# Minibinder variants against a predicted ester cyclase

The target was a predicted ester cyclase from Propionibacteriales, or possibly one domain of it.

Target sequence: MSSLIERALALWGRPSPPDVALEAFRAVYADPVLVNGAPTALVVLVERAQMMQAAFEGLRHTVHEQVEAPGRLAFAFRLSGRLVGPLATPLGELAPTGEQVEVAGMDIFVVEEGRVTAVWALADHLTLLMDVGAVTPLPPSSSPAGAGPGRPAAPSVPHRGP

Starting minibinder: GLKELGKEVAKMEPIVEELAMNFKKLSKKEKKLFKALLYYYLAARMFEYWLQQAEGSGTTNPKLKKLYQKLADEAFEDYKEQKAAFEEAAKKAN

Predicted complex (target, then binder):
């Protein structure tokens, strides 16, 4: 397993004094780093890590799969812990109930000279929000046209399963 | 209040970001002042975070409200400490 993935996840899971954290992030990431295409200062990542660490008791990252290619690392993981503080999501701030939660995620690291220069990150916030009752599925269609054009099959993807 | 704190945080945010990204260009004196500013800024952000929760109108769970009050009080003490340390460092840099 790549030690770069281990070192990166340790930054997100382990609280540190701000200057120590910033130096530790600089040892793993470029400054700035591209996050989903947006140039992002590492101090912003330190801030995001601080908020995540505050929002959870027993915060843990578990890597389930990884793929390595020249200049690229991809991995699937789960973040878990007891949600004791508010959690930012794309749909707003989720208020905690003190319950154990789990969020699936997938990241691709773009790596140059041993450092992460870009991250493509996706987390399944939708499943989390549905599981805690913060959102509901769309209502069924109420009109005669509710069965519009047939649903597309699973999207075609350039890669193959196992 | 919370509004005044939010304005304070917003003023520091772009300064901290620029200094962090240009860290290698900073003198030793500037790096020391930046460290103090970083601690102050992040303490202010943490205080803002917990204060928003403690004062939030949507919180009805008394155990969570008590927890948020405690965390906000602790963050306030750290914020005061880091603000004072930054002000002292800024005075010495003159």
């Amino acid at each position: 397993m790549s030690s770069l993935i281990e070192r990166a996840l340790a930054l997100w899971g382990r609280p540190s004094p701000p200057d120590v954290a910033l130096e530790a992030f600089r040892a793993v990431y470029a400054d700035p780093v591209l996050v989903n295409g947006a140039p992002t200062a590492l101090v912003v990542l330190v801030e995001r890590a601080q908020m995540m660490q505050a929002a959870f008791e027993g915060l843990r990252h578990t890597v389930h799969e990884q793929v390595e290619a020249p200049g690229r690392l991809a991995f699937a993981f789960r973040l878990s812990g007891r949600l004791v503080g508010p959690l930012a999501t794309p749909l707003g701030e989720l208020a905690p109930t003190g319950e154990q939660v789990e969020v699936a995620g997938m990241d691709i690291f773009v790596v140059e000279e041993g450092r992460v220069t870009a991250v493509w990150a996706l987390a399944d916030h939708l499943t989390l929000l549905m599981d805690v009752g913060a959102v509901t599925p769309l209502p069924p269609s109420s009109s005669p046209a509710g069965a519009g054009p047939g649903r597309p099959a699973a999207p075609s993807v350039p890669h193959r399963g196992p | 209040g919370l509004k005044e704190l939010g304005k304070e945080v917003a003023k520091m945010e772009p300064i901290v970001e620029e200094l962090a990204m240009n860290f290698k260009k900073l003198s030793k004196k500037e790096k020391k002042l930046f460290k103090a500013l970083l601690y102050y800024y992040l303490a202010a952000r943490m205080f803002e975070y917990w204060l928003q929760q403690a004062e939030g109108s949507g919180t009805t769970n008394p155990k969570l409200k008590k927890l948020y009050q405690k965390l906000a009080d602790e963050a306030f003490e750290d914020y005061k400490e880091q603000k004072a340390a930054f002000e002292e460092a800024a005075k010495k840099a003159n």

All structures and binding effects described here were computed, and none was measured.

## Round 1: F34L/M46E

The binder changes F34L/M46E gave a large predicted loss against the starting design, the initial reference, and the complex could not be modelled reliably. On binder helix 2, F34 had rested against target L22, and M46 against target Q50, M51 and A54. Leucine offers less surface and glutamate brings charge to a largely nonpolar patch, so either could have been responsible.

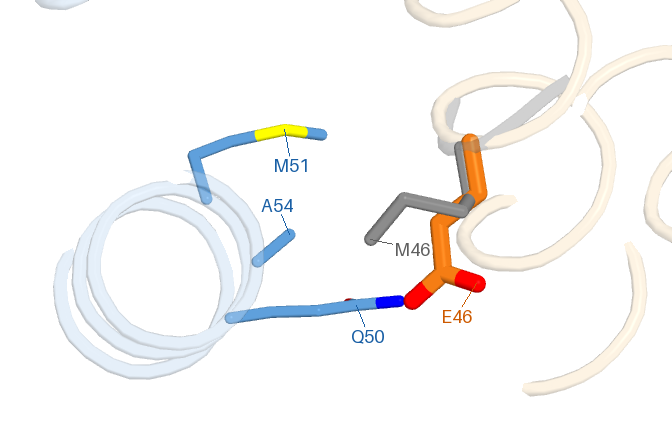
M46E overlaid on the reference pose near target Q50, M51 and A54, with the old side chain gray, the new one orange and target residues blue. Here and below, any dashes link polar atoms that lie close in one sampled model; some don't hold up in repeat predictions, and the text doesn't count them.

## Round 2: M21A/F23L

M21A/F23L ranked far worse, with no dependable binding mode. On helix 1, M21 had contacted target P32 and F23 had lain against target R26. Both side chains shrank, and leucine lacks the aromatic face that suits an arginine neighbour.

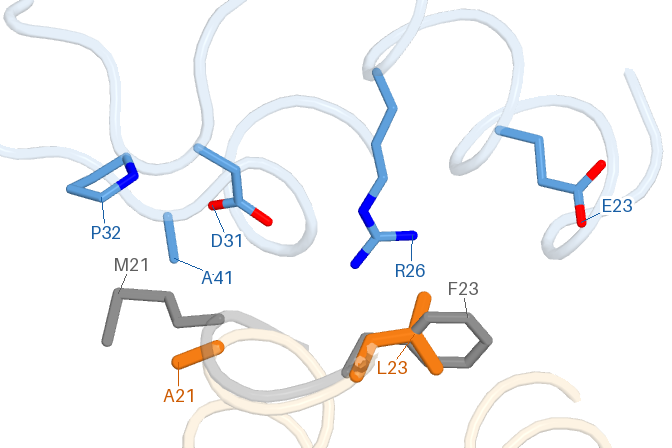
M21A and F23L with target E23, R26, D31, P32 and A41.

## Round 3: K35N/Y39L

K35N/Y39L was predicted to be strongly deleterious and left the pose uncertain. Both helix 2 residues had engaged target D19, K35 by a salt bridge and Y39 by a hydrogen bond, while Y39 also covered target P18. Removing the charge and the hydroxyl together probably deprived the aspartate of its partners.

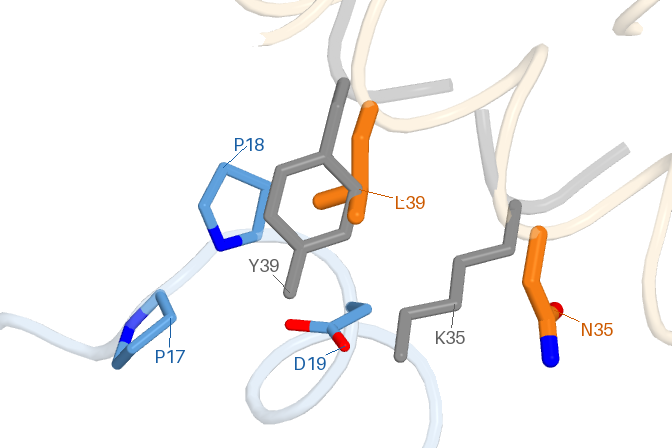
K35N and Y39L with target P17, P18 and D19.

## Round 4: M21K/M46R

Predicted affinity was much lower for M21K/M46R, which could not be placed reliably. The methionines had met target P32 and the Q50/M51/A54 patch, respectively. Neither a positive nor, earlier, a negative charge at binder position 46 had fared well, suggesting a nonpolar preference, although each came with another change.

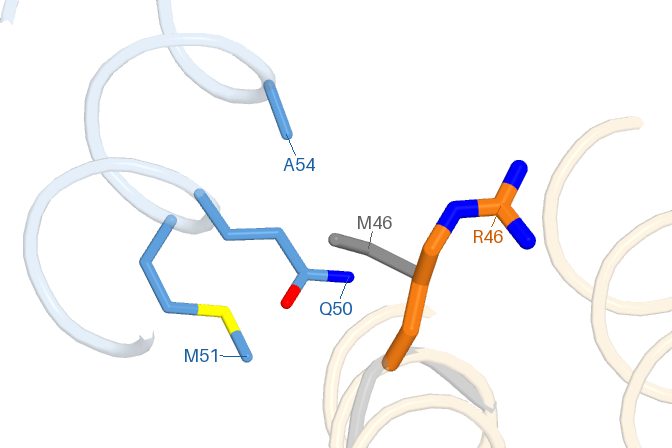
M46R overlaid on the reference pose near target Q50, M51 and A54.

## Round 5: E17M/Y68F

E17M/Y68F produced a large predicted loss and no trustworthy pose. E17 on helix 1 had touched target A41 and V43, and Y68 on helix 3 had touched target P96. Both replacements seem compatible with these nonpolar partners, so the contacts did not explain the result.

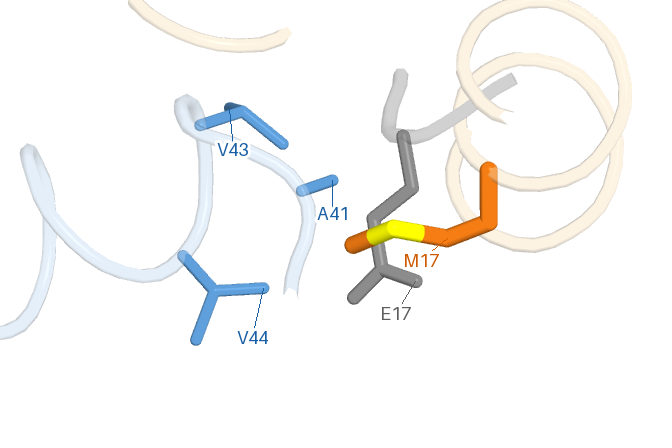
E17M with target A41, V43 and V44.

## Round 6: F23Y/F47Y

F23Y/F47Y ranked better and became the reference. Y23 kept the contact with target R26, while binder position 47, on helix 2, had no persistent target contact before or after. Tyrosine preserves the ring and adds polarity, which may suit an arginine, but the gain could not be assigned to either change.

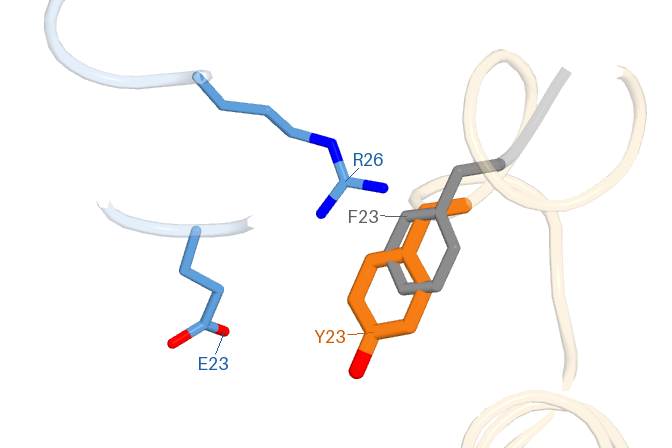
F23Y with target E23 and R26.

## Round 7: M21K/Y23F

M21K/Y23F gave a predicted loss. K21 gave up the methionine's contact with target P32 and only grazed target D31, and F23 made only marginal contact with target R26. Helix 1 appeared to loosen at both sites, so the value of the tyrosine hydroxyl remained unresolved.

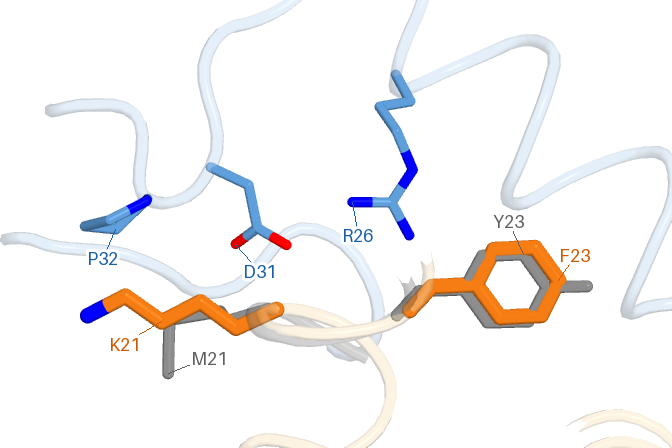
M21K and Y23F with target R26, D31 and P32.

## Round 8: A20S/L42Q

A20S/L42Q ranked far worse, and its placement was unreliable. The backbone of A20, on helix 1, had hydrogen-bonded to target R26, a bond serine could in principle retain. L42 on helix 2 had nestled against target P18 and E47, where a polar amide may have been costly.

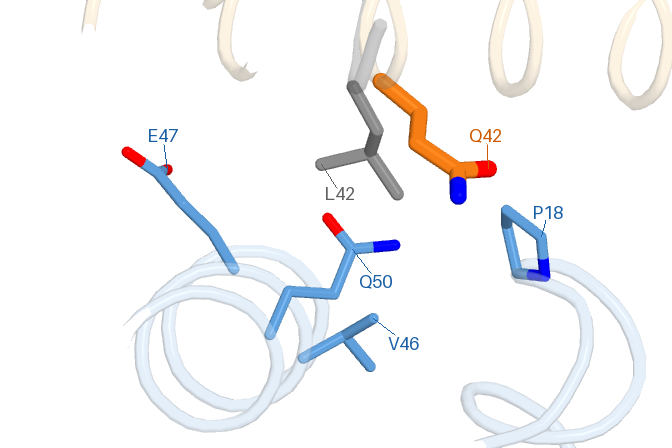
L42Q overlaid on the reference pose near target P18, V46, E47 and Q50.

## Round 9: Q53G/L67M

Q53G/L67M brought a large predicted gain and was carried forward as the reference. Q53 on helix 2 had leaned on target P86, which glycine scarcely reached, and position 67 on helix 3 only brushed target V84 as either residue. Removing the glutamine may have eased the fit against this target loop, but the contacts alone did not account for the gain.

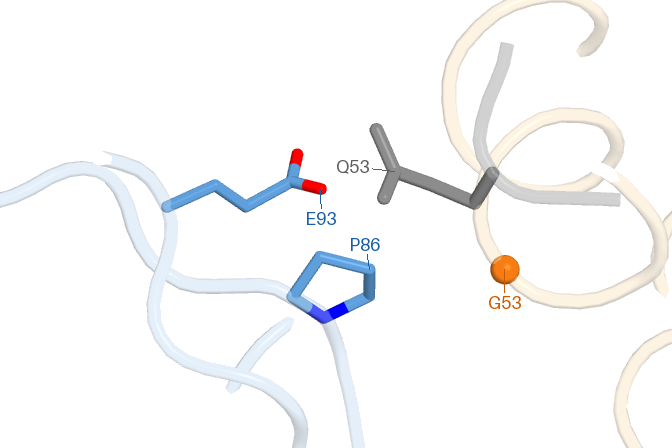
Q53G with target P86 and E93.

## Round 10: W50R/F76K

W50R/F76K was predicted to be strongly deleterious, with no well-defined complex. W50 on helix 2 had lain against target G85, whose exposed backbone can accommodate a flat ring. F76 on helix 3 had no lasting target contact, but a charge there might have disturbed the binder's own fold.

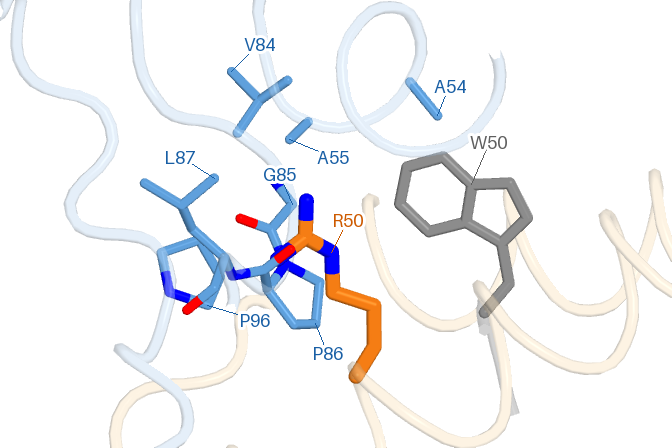
W50R overlaid on the reference pose near target A54, A55, V84, G85, P86, L87 and P96.

## Round 11: M21R/Y39D

Predicted affinity fell sharply with M21R/Y39D, and the pose was unresolved. M21 had contacted target D31, P32 and A41. Aspartate at binder position 39 removed the ring from target P18 and replaced a hydrogen-bond donor to target D19 with a like charge, plausibly causing repulsion.

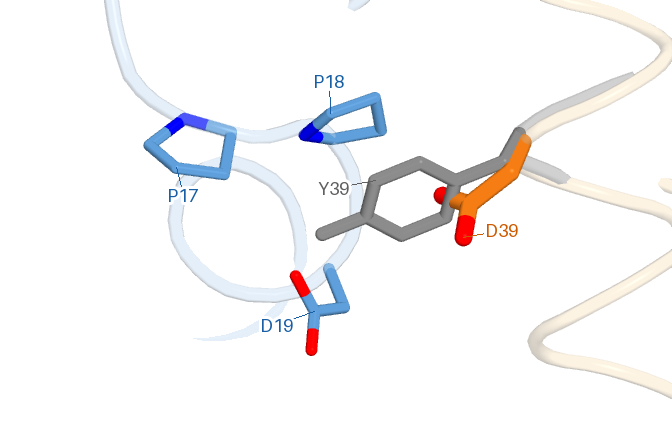
Y39D overlaid on the reference pose near target P17, P18 and D19.

## Round 12: K24D/Y39D

K24D/Y39D ranked far worse and yielded no credible pose. K24 on helix 1 had made no consistent target contact, so the loss of Y39 beside target P18 and D19 was the more direct explanation. Aspartate could also have weakened helix 1.

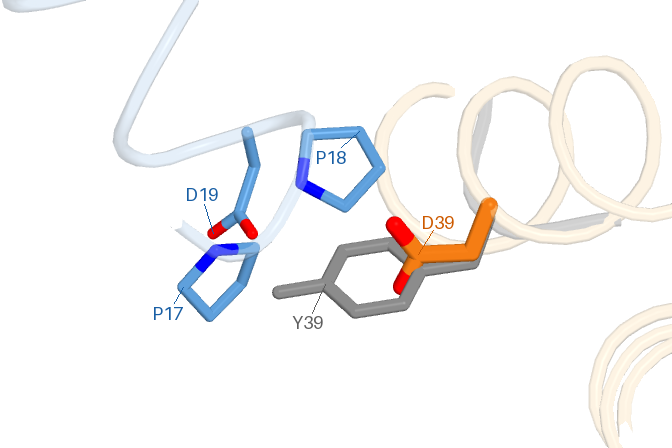
Y39D with target P17, P18 and D19.

## Round 13: Y39D/G53Q

Y39D/G53Q caused a large predicted loss, again without a reliable pose. It restored glutamine where glycine had skimmed target P86, partly undoing round 9. Y39D had now fared badly with three different partners, implicating the disruption at target D19 without isolating it.

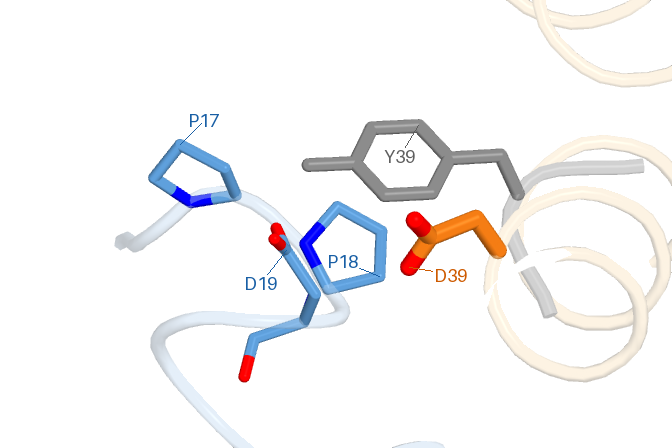
Y39D beside target P17, P18 and D19.

## Round 14: M21R/K24D

M21R/K24D was predicted to be strongly deleterious, and the binder could not be positioned with confidence. Y39 was intact, so these helix 1 changes were damaging in their own right. Arginine may have fitted poorly against target P32 and A41 despite the nearby D31, though an indirect effect of K24D remained possible.

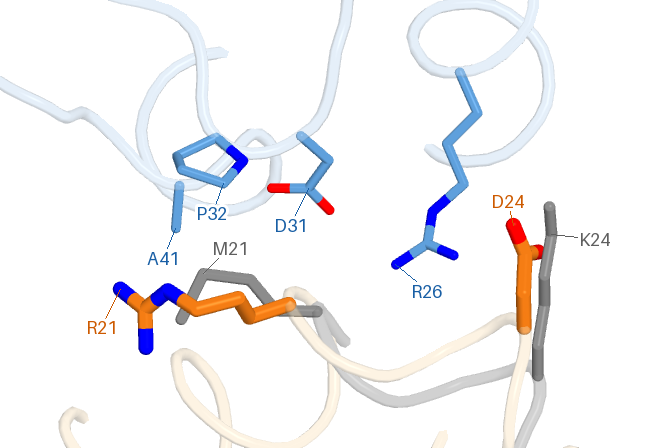
M21R and K24D with target R26, D31, P32 and A41.

## Round 15: E17W/L42A

E17W/L42A ranked far worse. W17 retained target V43 and V44 but lost A41, while A42 kept target P18 but lost E47 and a backbone hydrogen bond to Q50. The pose shifted, and binder M21 parted from target D31. Added bulk at one site and a gap at the other may have unseated the binder.

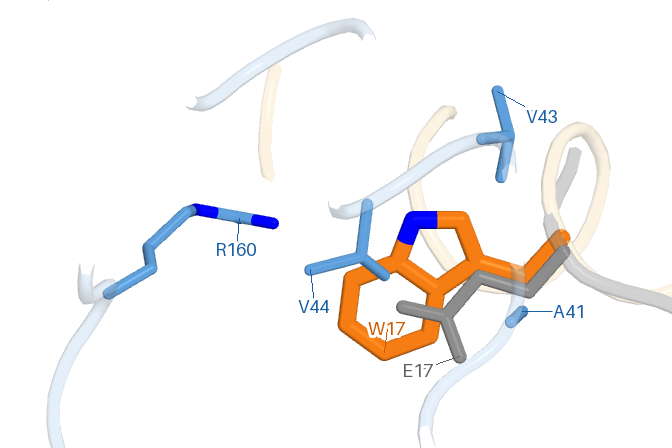
E17W with target A41, V43, V44 and R160.

## Round 16: Y49K/M67L

Y49K/M67L gave much lower predicted affinity and an uncertain binding mode. Y49 on helix 2 had contacted target M51 and P86 and hydrogen-bonded to the P86 backbone, a dual role that lysine would struggle to fill. Position 67 had only skirted target V84, but its reversion could also have contributed.

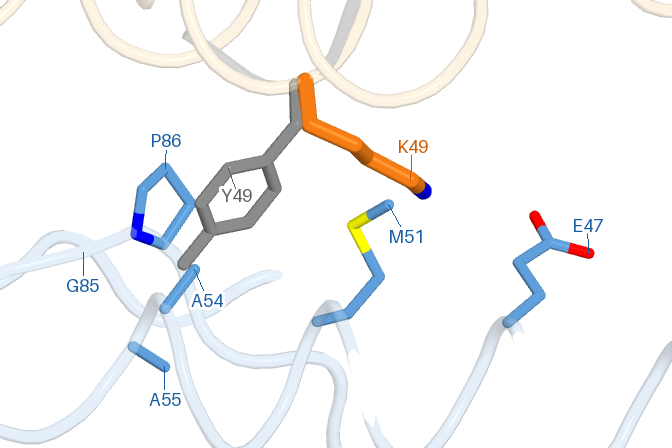
Y49K overlaid on the reference pose near target E47, M51, A54, A55, G85 and P86.

## Round 17: L42M/R45K

L42M/R45K was predicted to be neutral, and the reference stood. M42 kept target P18 and E47 and added V46, though the backbone bond to target Q50 disappeared. K45, also on helix 2, preserved the salt bridge to target E47. Binder A20 and Y39 gained contacts with target V43 and P17, respectively, without net benefit. Conserving nonpolar bulk and positive charge apparently sufficed.

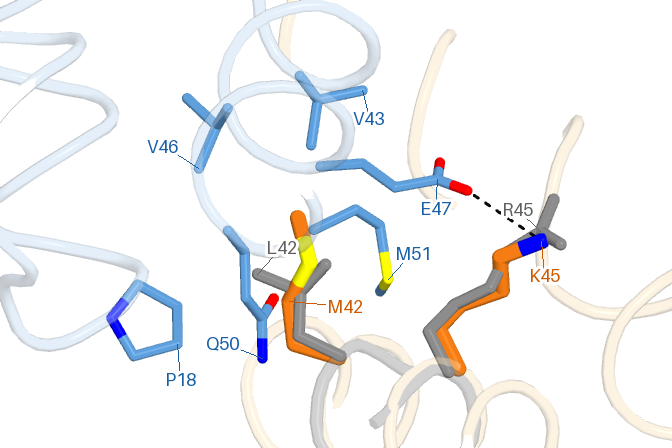
L42M and R45K with target P18, V43, V46, E47, Q50 and M51.

## Round 18: M21E/Q69E

M21E/Q69E led to a large predicted loss. E21 lost target A41 and only grazed target D31 and P32, while position 69 on helix 3 had no stable target contact in either form. Glutamate probably matched the nonpolar residues poorly and may have been repelled by D31.

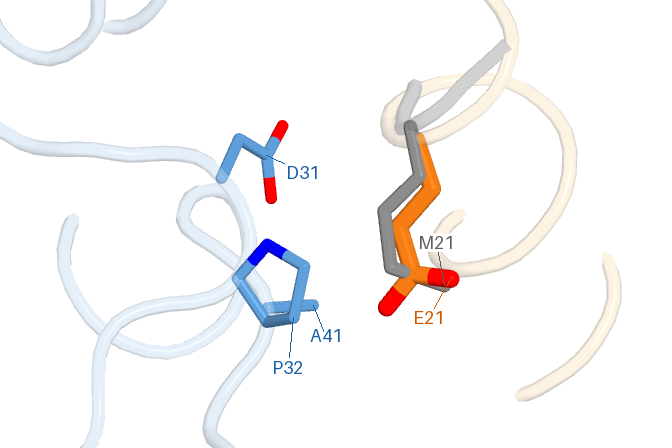
M21E with target D31, P32 and A41.

## The design carrying F23Y/F47Y/Q53G/L67M

The best design came from round 9 and retained the changes of round 6. It ranked far better than the start and had a confidently predicted interface.

Final sequence: GLKELGKEVAKMEPIVEELAMNYKKLSKKEKKLFKALLYYYLAARMYEYWLQGAEGSGTTNPKLKKMYQKLADEAFEDYKEQKAAFEEAAKKAN

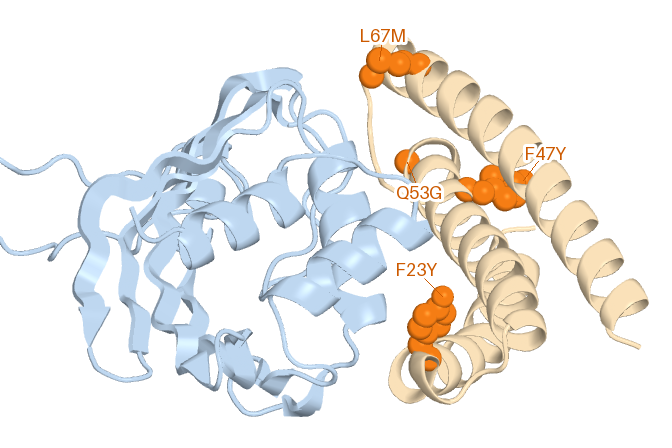
The final complex, with the target pale blue, the binder pale orange and side chains that differ from the start as orange spheres.

Because changes came in pairs, preferences at single positions remain inferences. Binder helix 2 carried most of the modelled interface. There the predictions favored K35 and Y39 as partners for target D19, a leucine or methionine at 42 against target P18, and an arginine or lysine at 45 for target E47. They also favored nonpolar F34 and M46, and aromatic Y49 and W50 against the target's G85/P86 loop.

On helix 1, the predictions favored keeping E17, methionine at 21 and an aromatic residue at 23 beside target R26. Y23 with Y47, and G53 with M67, were beneficial as pairs in the models. The predictions argued against charge at binder positions 21, 46, 49 and 50, a small or polar residue at 42, and especially an acid at 39 facing target D19.